User: The target is an acyltransferase, or possibly one domain of it: MDHEAHGIKPDETRQLGEIGKAIIGKNAWVGNNVTILKNSEIGDNSIVATGSVVTGKFPANFIIGGIPANFIEEV

The starting binder is a nanobody: EVQLVESGGGLVQPGGSLRLSCAASGFTSGFNIRAWFRQAPGKEREFVAESFNSGNTFYGASVVGRFTMSRDDSKNTVYLQMNSLRAEDTAVYYCAAVDLGEVRPGYQYWGQGTLVTVSS

Predicted structure:
């Protein structure tokens, strides 16, 4: 009884290119190699620094960045 | 049209330092994003550093702690101070920019590149 023959793997196939339901505001700039996770929101005119991983909802007119992305400064 | 010109590349020994410069012209807005990328032979282009008007700067994992990017907006110039250089830092270094007067994803403008060679 000590073998697990198969388990359902968590969402690996969804990680392989599924963008999901993310909202990117008007005139937002998204840098190179940014990952925007499901259910994230980036407000209008906001800027996402290169290499960031965005999880969560961010208002308009901010620069965000990092892994995970956080507030950096106002635009 | 935005133009970017890199300088400062050269040959340096491991453990040494080099400072790259990238002079820019032609921005149409007061807000622009500047960056450094590099490409070693046979490899994909790698993000090195990115700086916003405020001076806030983000670094690639392979260079954090060793490289420092700065900008002088009065001269429209950005710099990359590279310390503790390693053979793995050998690459053509490109500066890049976005002019936020007309925004598209990613970087729109690129310099010609400057070669940095780290070898004994």
């Amino acid at each position: 009884m000590d073998h697990e023959a198969h388990g359902i793997k968590p969402d690996e196939t969804r990680q392989l290119g599924e963008i999901g339901k993310a909202i990117i505001g008007k005139n937002a700039w998204v840098g190179n190699n940014v990952t925007i996770l499901k259910n994230s929101e980036i407000g209008d005119n906001s800027i996402v620094a290169t290499g960031s991983v965005v999880t969560g909802k961010f208002p308009a007119n901010f620069i965000i960045g990092g892994i995970p992305a956080n507030f950096i400064e106002e635009v | 049209e935005v133009q970017l010109v890199e300088s400062g590349g050269g040959l340096v020994q491991p453990g040494g330092s080099l400072r790259l410069s990238c002079a820019a012209s032609g921005f149409t807005s007061g807000f622009n994003i500047r960056a450094w990328f590099r490409q070693a032979p046979g490899k994909e282009r790698e993000f090195v550093a990115e700086s916003f008007n405020s001076g806030n700067t983000f670094y690639g994992a392979s260079v954090v702690g060793r490289f420092t990017m700065s900008r002088d907006d009065s001269k429209n110039t950005v710099y990359l101070q590279m310390n503790s250089l390693r053979a793995e830092d050998t690459a053509v270094y490109y500066c890049a920019a976005v002019d936020l007067g007309e925004v598209r994803p990613g970087y729109q403008y690129w310099g010609q590149g400057t070669l940095v060679t780290v070898s004994s």

Where does it sit?

Reply: All structures and binding outcomes here come from computation, not measurement. Numbering runs sequentially along each chain, with no antibody scheme, and I mark target residues as such; the rest are the binder's.

I33 in CDR1 and V98, L100 and Y107 in CDR3 surround target W29, to which the G106 backbone hydrogen-bonds. F31, F52 and F58 cover a mostly nonpolar patch including target I47, A49, I63 and I72. E50 hydrogen-bonds to target T50, and S54 and N56 to target E73. The best design so far is the reference, beginning with this one.

User: What does F52->M/R104->N do?

Reply: The predicted effect is negative. F52 in CDR2 lies against target I47, A49 and I63, while R104 in CDR3 only grazes target W29. The variant has no reliable placement. Flexible methionine may fill that patch less well than a flat ring, but the edits cannot be separated.

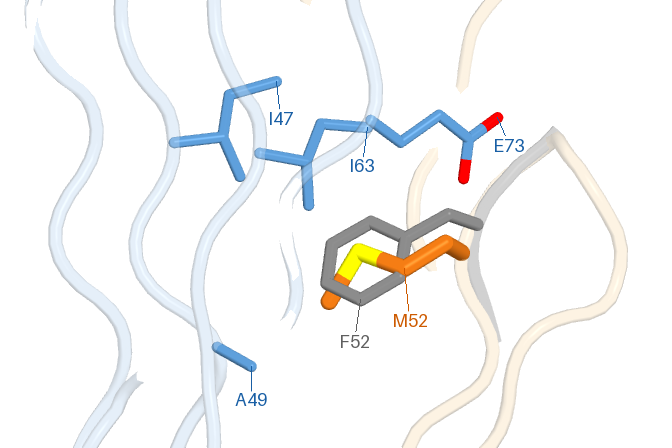
F52->M near target I47, A49 and I63, with the old side chain gray, the new one orange and target residues blue. These views use one predicted model apiece and draw its polar contacts as dashes; a bond that most other predictions lack is treated as absent in the text.

User: And S54->Y/F58->Y, both in CDR2?

Reply: This design is inferior by the score, and its position is uncertain. S54 bonds to target E73, and F58 rests on target A49, G65 and I72. Either the added bulk at 54 or the added hydroxyl at 58 could be responsible.

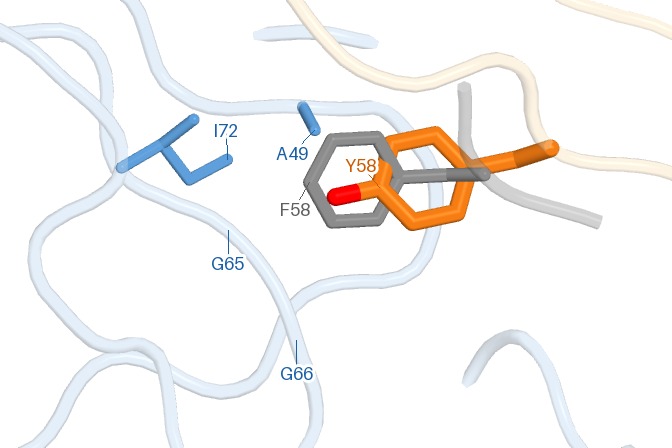
F58->Y beside target A49, G65, G66 and I72.

User: How about F52->L/Y107->R?

Reply: The predicted effect is negative, with no dependable arrangement. Two aromatic rings go at once, one from the patch around target I47 and one from target W29. Leucine and arginine probably reproduce those broad contacts poorly.

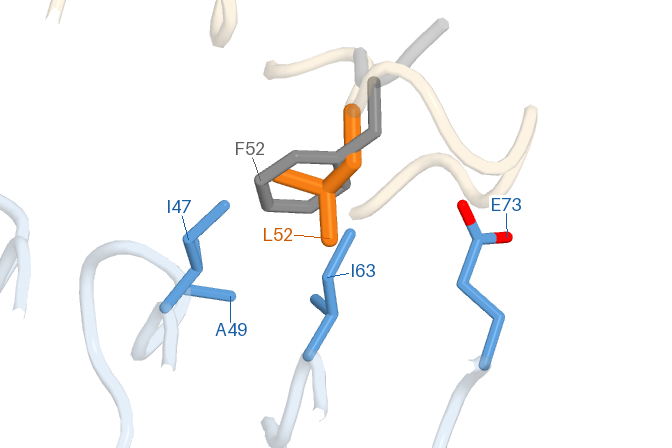
F52->L overlaid on the reference pose, near target I47, A49 and I63.

User: What happens with E50->A/L100->I/G106->I?

Reply: It is inferior by the score and does not settle on the target. Alanine cannot make E50's side-chain hydrogen bonds at target T50, and both L100 and G106 adjoin target W29, where branched replacements may crowd. The blame cannot be apportioned.

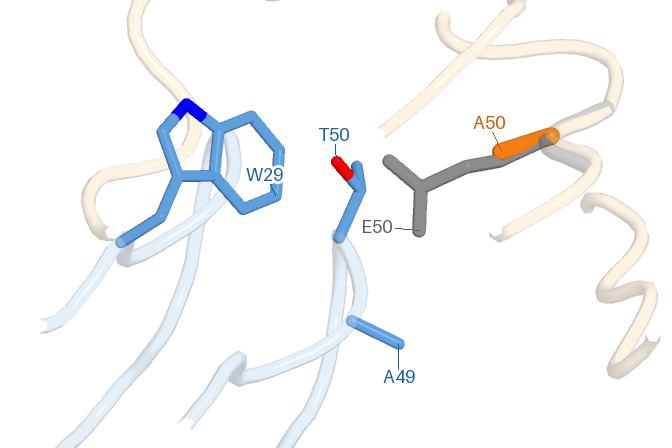
E50->A overlaid on the reference pose, near target W29, A49 and T50.

User: Next, N56->H/P105->R?

Reply: The predicted effect is positive, and this becomes the reference. H56 in CDR2 keeps the contact with target I72 but gives up the bond to target E73. In CDR3, R105 reaches target V30, where proline had no steady contact. The pose shifts, and R104 gains a backbone-to-backbone hydrogen bond with target V30. Removing proline may free the loop for this pairing, though neither edit is tested alone.

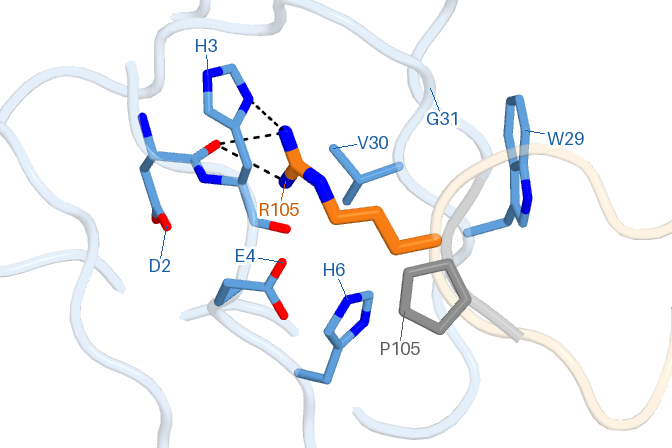
P105->R near target W29, V30 and G31, with the old binder overlaid on the new pose.

User: What about R34->M/V103->S/R105->T?

Reply: The predicted effect is roughly neutral, so the reference stays. Position 34 has no lasting target contact either way. V103 brushes target W29, whereas S103 rests against target N27, and T105 only skims target W29 and V30. These positions seem tolerant, unless small gains and losses cancel.

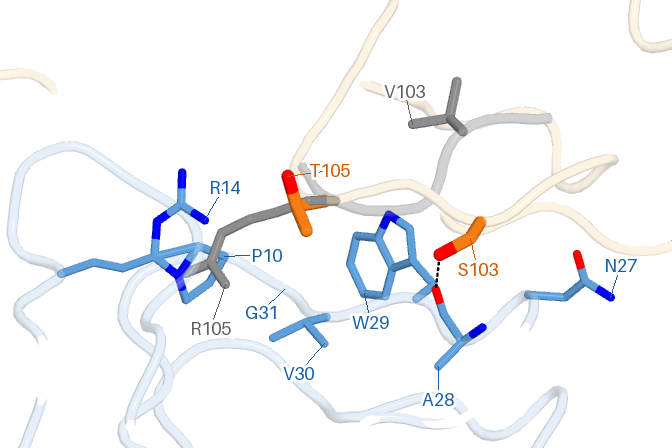
R105->T and V103->S near target N27, W29 and V30.

User: And F52->P/R104->E?

Reply: This is far inferior by the score, with no credible pose. Proline removes the ring from target I47, A49 and I63 and may distort CDR2. Glutamate reverses the charge of R104, which now touches target N27 besides pairing with target V30. Either could be costly.

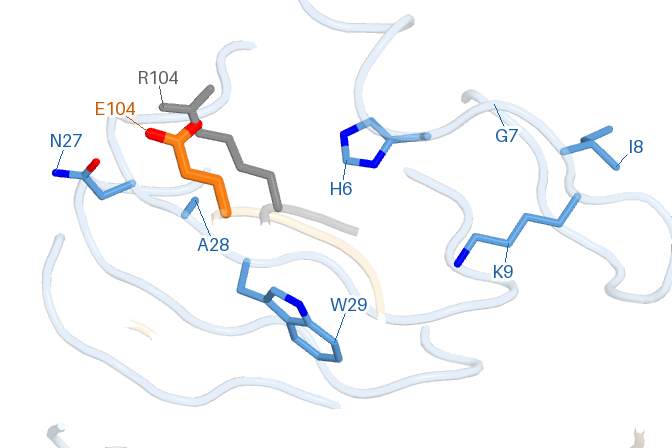
R104->E near target N27, A28 and W29.

User: What does F58->N do alone?

Reply: The design is superior by the score and becomes the reference. The ring's contacts with target A49, G65 and I72 give way to a hydrogen bond from asparagine to the backbone of target T50. A compact polar group apparently suits this spot better than nonpolar coverage.

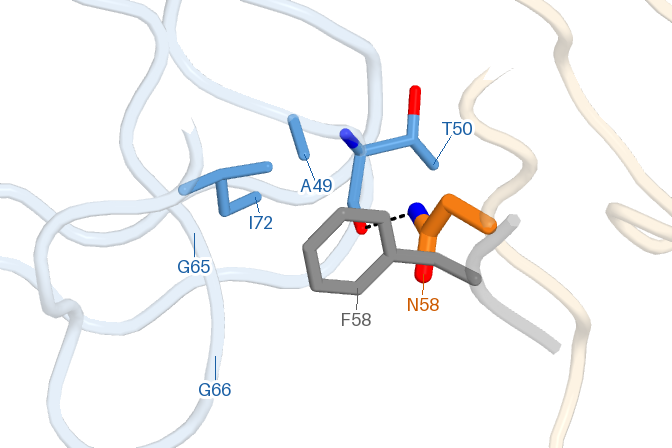
F58->N near target A49, T50, G65 and I72.

User: Then F31->S/N58->F/Y107->T?

Reply: The predicted effect is strongly negative, and the placement becomes unreliable. The edits remove F31's ring from target I47, N58's bond to target T50 and Y107's ring from target W29. The previous reference holds a pose with F58, so the other edits probably contribute.

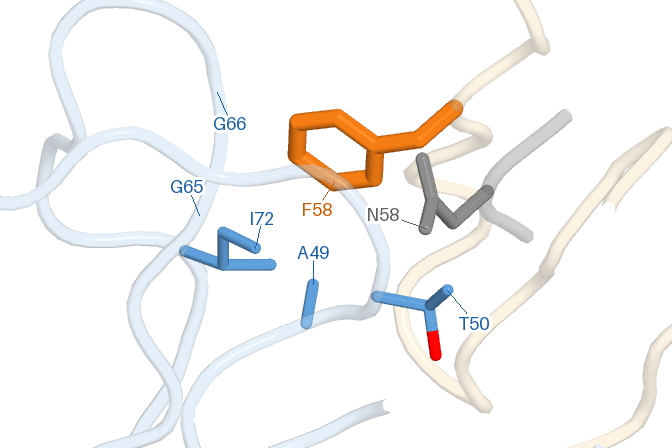
N58->F near target A49, T50, G65 and I72.

User: How does I33->W/L100->I fare?

Reply: By the score it is far inferior. W33 keeps touching target W29 and also reaches target I47, but I100 loses hold of target W29, and F31 leaves target I47. The large indole may displace its neighbours, or isoleucine may branch too near the backbone to reach as leucine does.

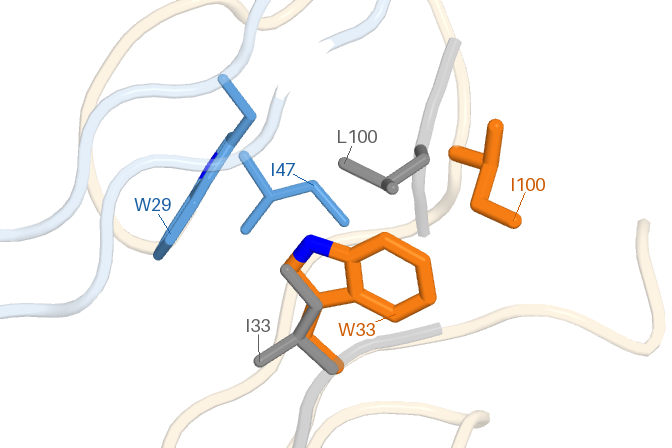
I33->W and L100->I beside target W29 and I47.

User: What about F31->L/V98->N/G106->V?

Reply: The predicted effect is strongly negative, leaving no trustworthy pose. F31 touches target I47, V98 touches target W29, and the G106 backbone bonds to both target W29 and V30. A polar group at 98 or any side chain at 106 could disturb that close fit.

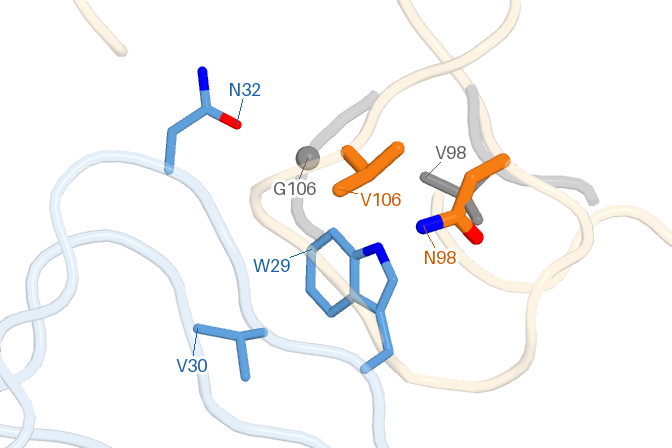
G106->V and V98->N overlaid on the reference pose, near target W29, V30 and N32.

User: And H56->Y/R104->S/Y107->D?

Reply: It is far inferior by the score, and where it sits is unclear. H56 meets target I72, R104 pairs with target V30, and Y107 lies against target W29. Serine could in principle keep a backbone bond, while aspartate swaps a ring for a charge, making 107 a plausible culprit.

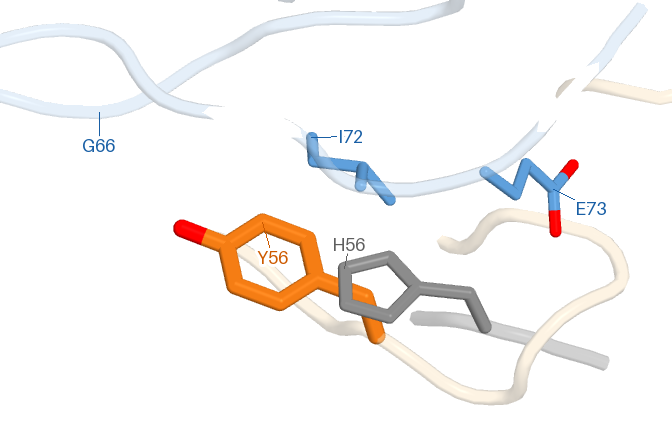
H56->Y near target G66, I72 and E73.

User: What does Y107->H do by itself?

Reply: Its predicted effect is strongly negative: this one edit leaves the binder without a dependable pose. Histidine is aromatic too, but smaller and more polar, which suggests that the contact with target W29 needs tyrosine's size and nonpolar face.

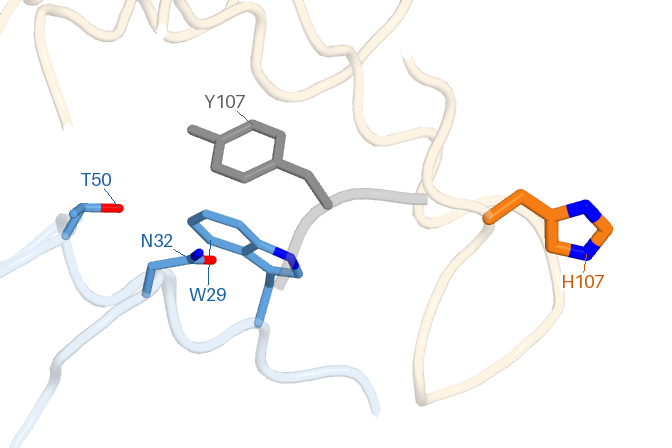
Y107->H overlaid on the reference pose, near target W29, N32 and T50.

User: Next, F52->L/V98->L/G106->L?

Reply: The design is far inferior by the score and finds no settled position. Leucine offers less surface than F52 to target I47, A49 and I63, yet adds bulk at 98 and 106 beside target W29. Shape seems to matter beyond hydrophobicity.

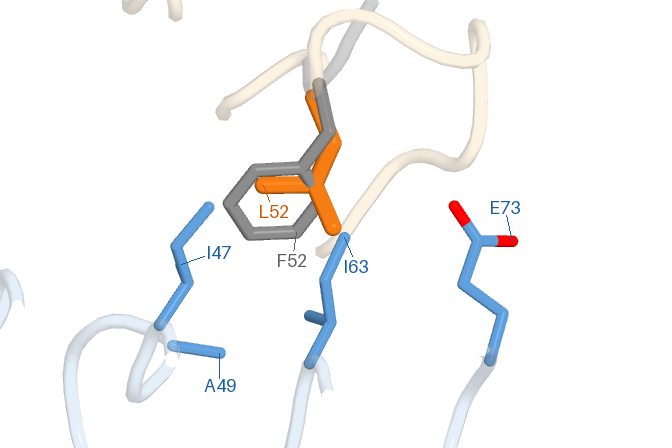
F52->L overlaid on the reference pose, near target I47, A49 and I63.

User: How about N58->W/G106->M?

Reply: The predicted effect is strongly negative, with the placement in doubt. A large ring replaces the amide bonded to target T50, and a long side chain appears where glycine approaches target W29 and V30. Both may cause crowding.

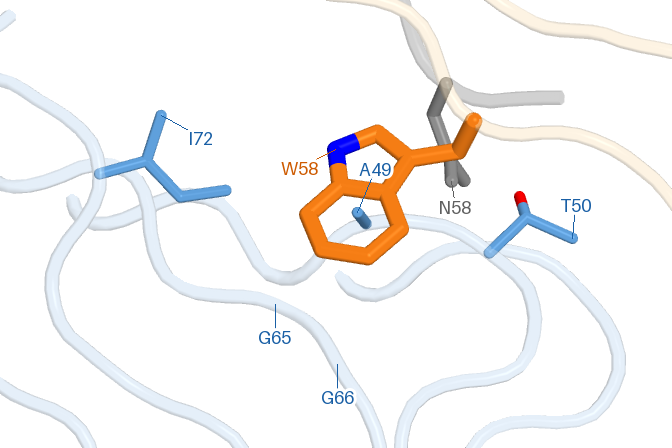
N58->W near target A49, T50, G65 and I72.

User: And I33->R/L100->I?

Reply: This comes out far inferior by the score, lacking a reliable pose. Both original side chains lean on target W29, and arginine brings charge into that nonpolar cluster. L100->I also appears in two earlier inferior designs, so arginine cannot be singled out.

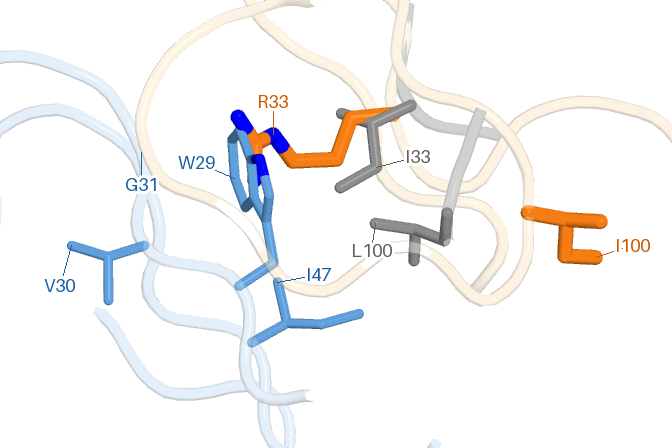
I33->R and L100->I overlaid on the reference pose, near target W29 and I47.

User: What happens with G106->T/Y107->R?

Reply: The predicted effect is strongly negative, and no clear arrangement emerges. Threonine may hinder the backbone bonds to target W29 and V30, while arginine removes the neighbouring ring from target W29.

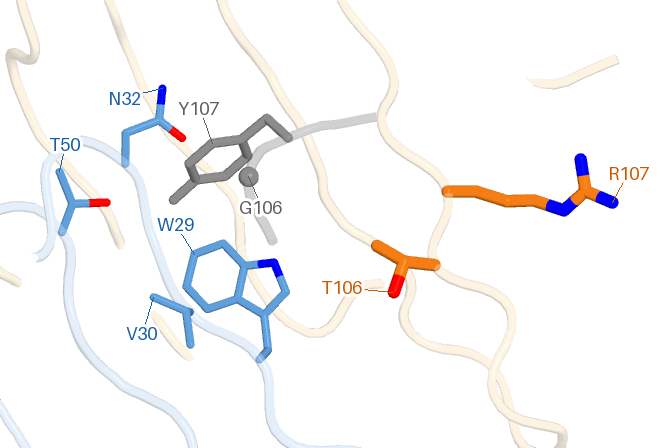
G106->T and Y107->R overlaid on the reference pose, near target W29, V30 and N32.

User: What about F31->N/S54->R/R105->S?

Reply: It is superior by the score and becomes the reference. N31 drops the contact with target I47, so that ring is dispensable here. R54 trades serine's bond to target E73 for one to the backbone of target E74, and S105 still touches target V30. Arginine's reach and charge may suit this acidic stretch, but no edit can be credited alone.

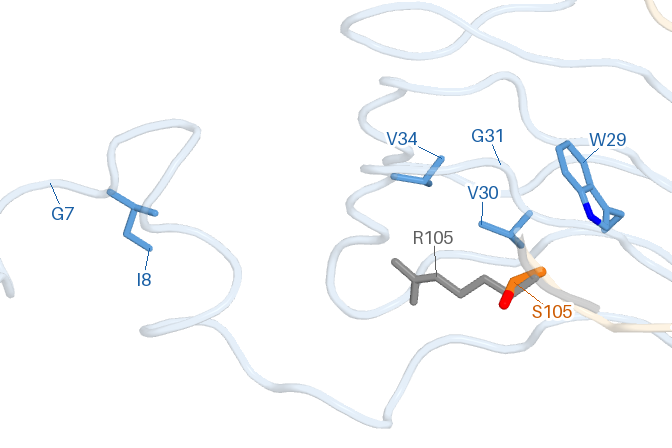
R105->S near target W29, V30 and G31.

User: And Y107->P?

Reply: The predicted effect is strongly negative, with no convincing pose. Proline removes the ring from target W29 and constrains the backbone next to G106. As with histidine, losing tyrosine's broad face is a likely cause.

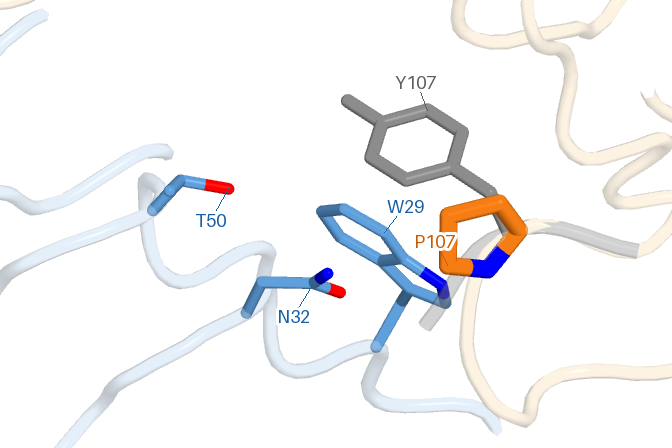
Y107->P overlaid on the reference pose, near target W29, N32 and T50.

User: Which design is best overall?

Reply: The one carrying F31->N/S54->R/N56->H/F58->N/P105->S, which is far superior to the start by the score and has a confidently predicted interface: EVQLVESGGGLVQPGGSLRLSCAASGFTSGNNIRAWFRQAPGKEREFVAESFNRGHTNYGASVVGRFTMSRDDSKNTVYLQMNSLRAEDTAVYYCAAVDLGEVRSGYQYWGQGTLVTVSS

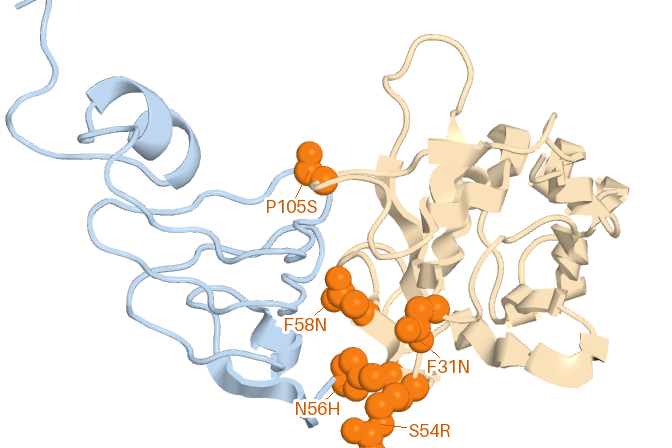
The final complex, with the target pale blue, the binder pale orange and side chains that differ from the start as orange spheres.

User: So what does this target want from a binder?

Reply: The predictions favor a close nonpolar cluster around target W29, made of I33, V98, L100 and Y107, with I33 and L100 also reaching target I47. Tyrosine at 107 has the clearest support, from two single edits. F52 covers target I47, A49 and I63, H56 meets target I72, and framework F37 and F47 touch target N32 and T50.

They also favor hydrogen bonds to the target's backbone: R104 and G106 with target V30, R104 with target I24 and G25, E50 and the small polar N58 with target T50, and the long R54 with target E74. Position 105 accepts arginine, threonine or serine, and 31 can be polar.

They disfavor replacing Y107 or putting a large ring at 58. Side chains at 106, substitutes for F52, and extra bulk or charge around target W29 also look worth avoiding, though that evidence comes only from combined edits.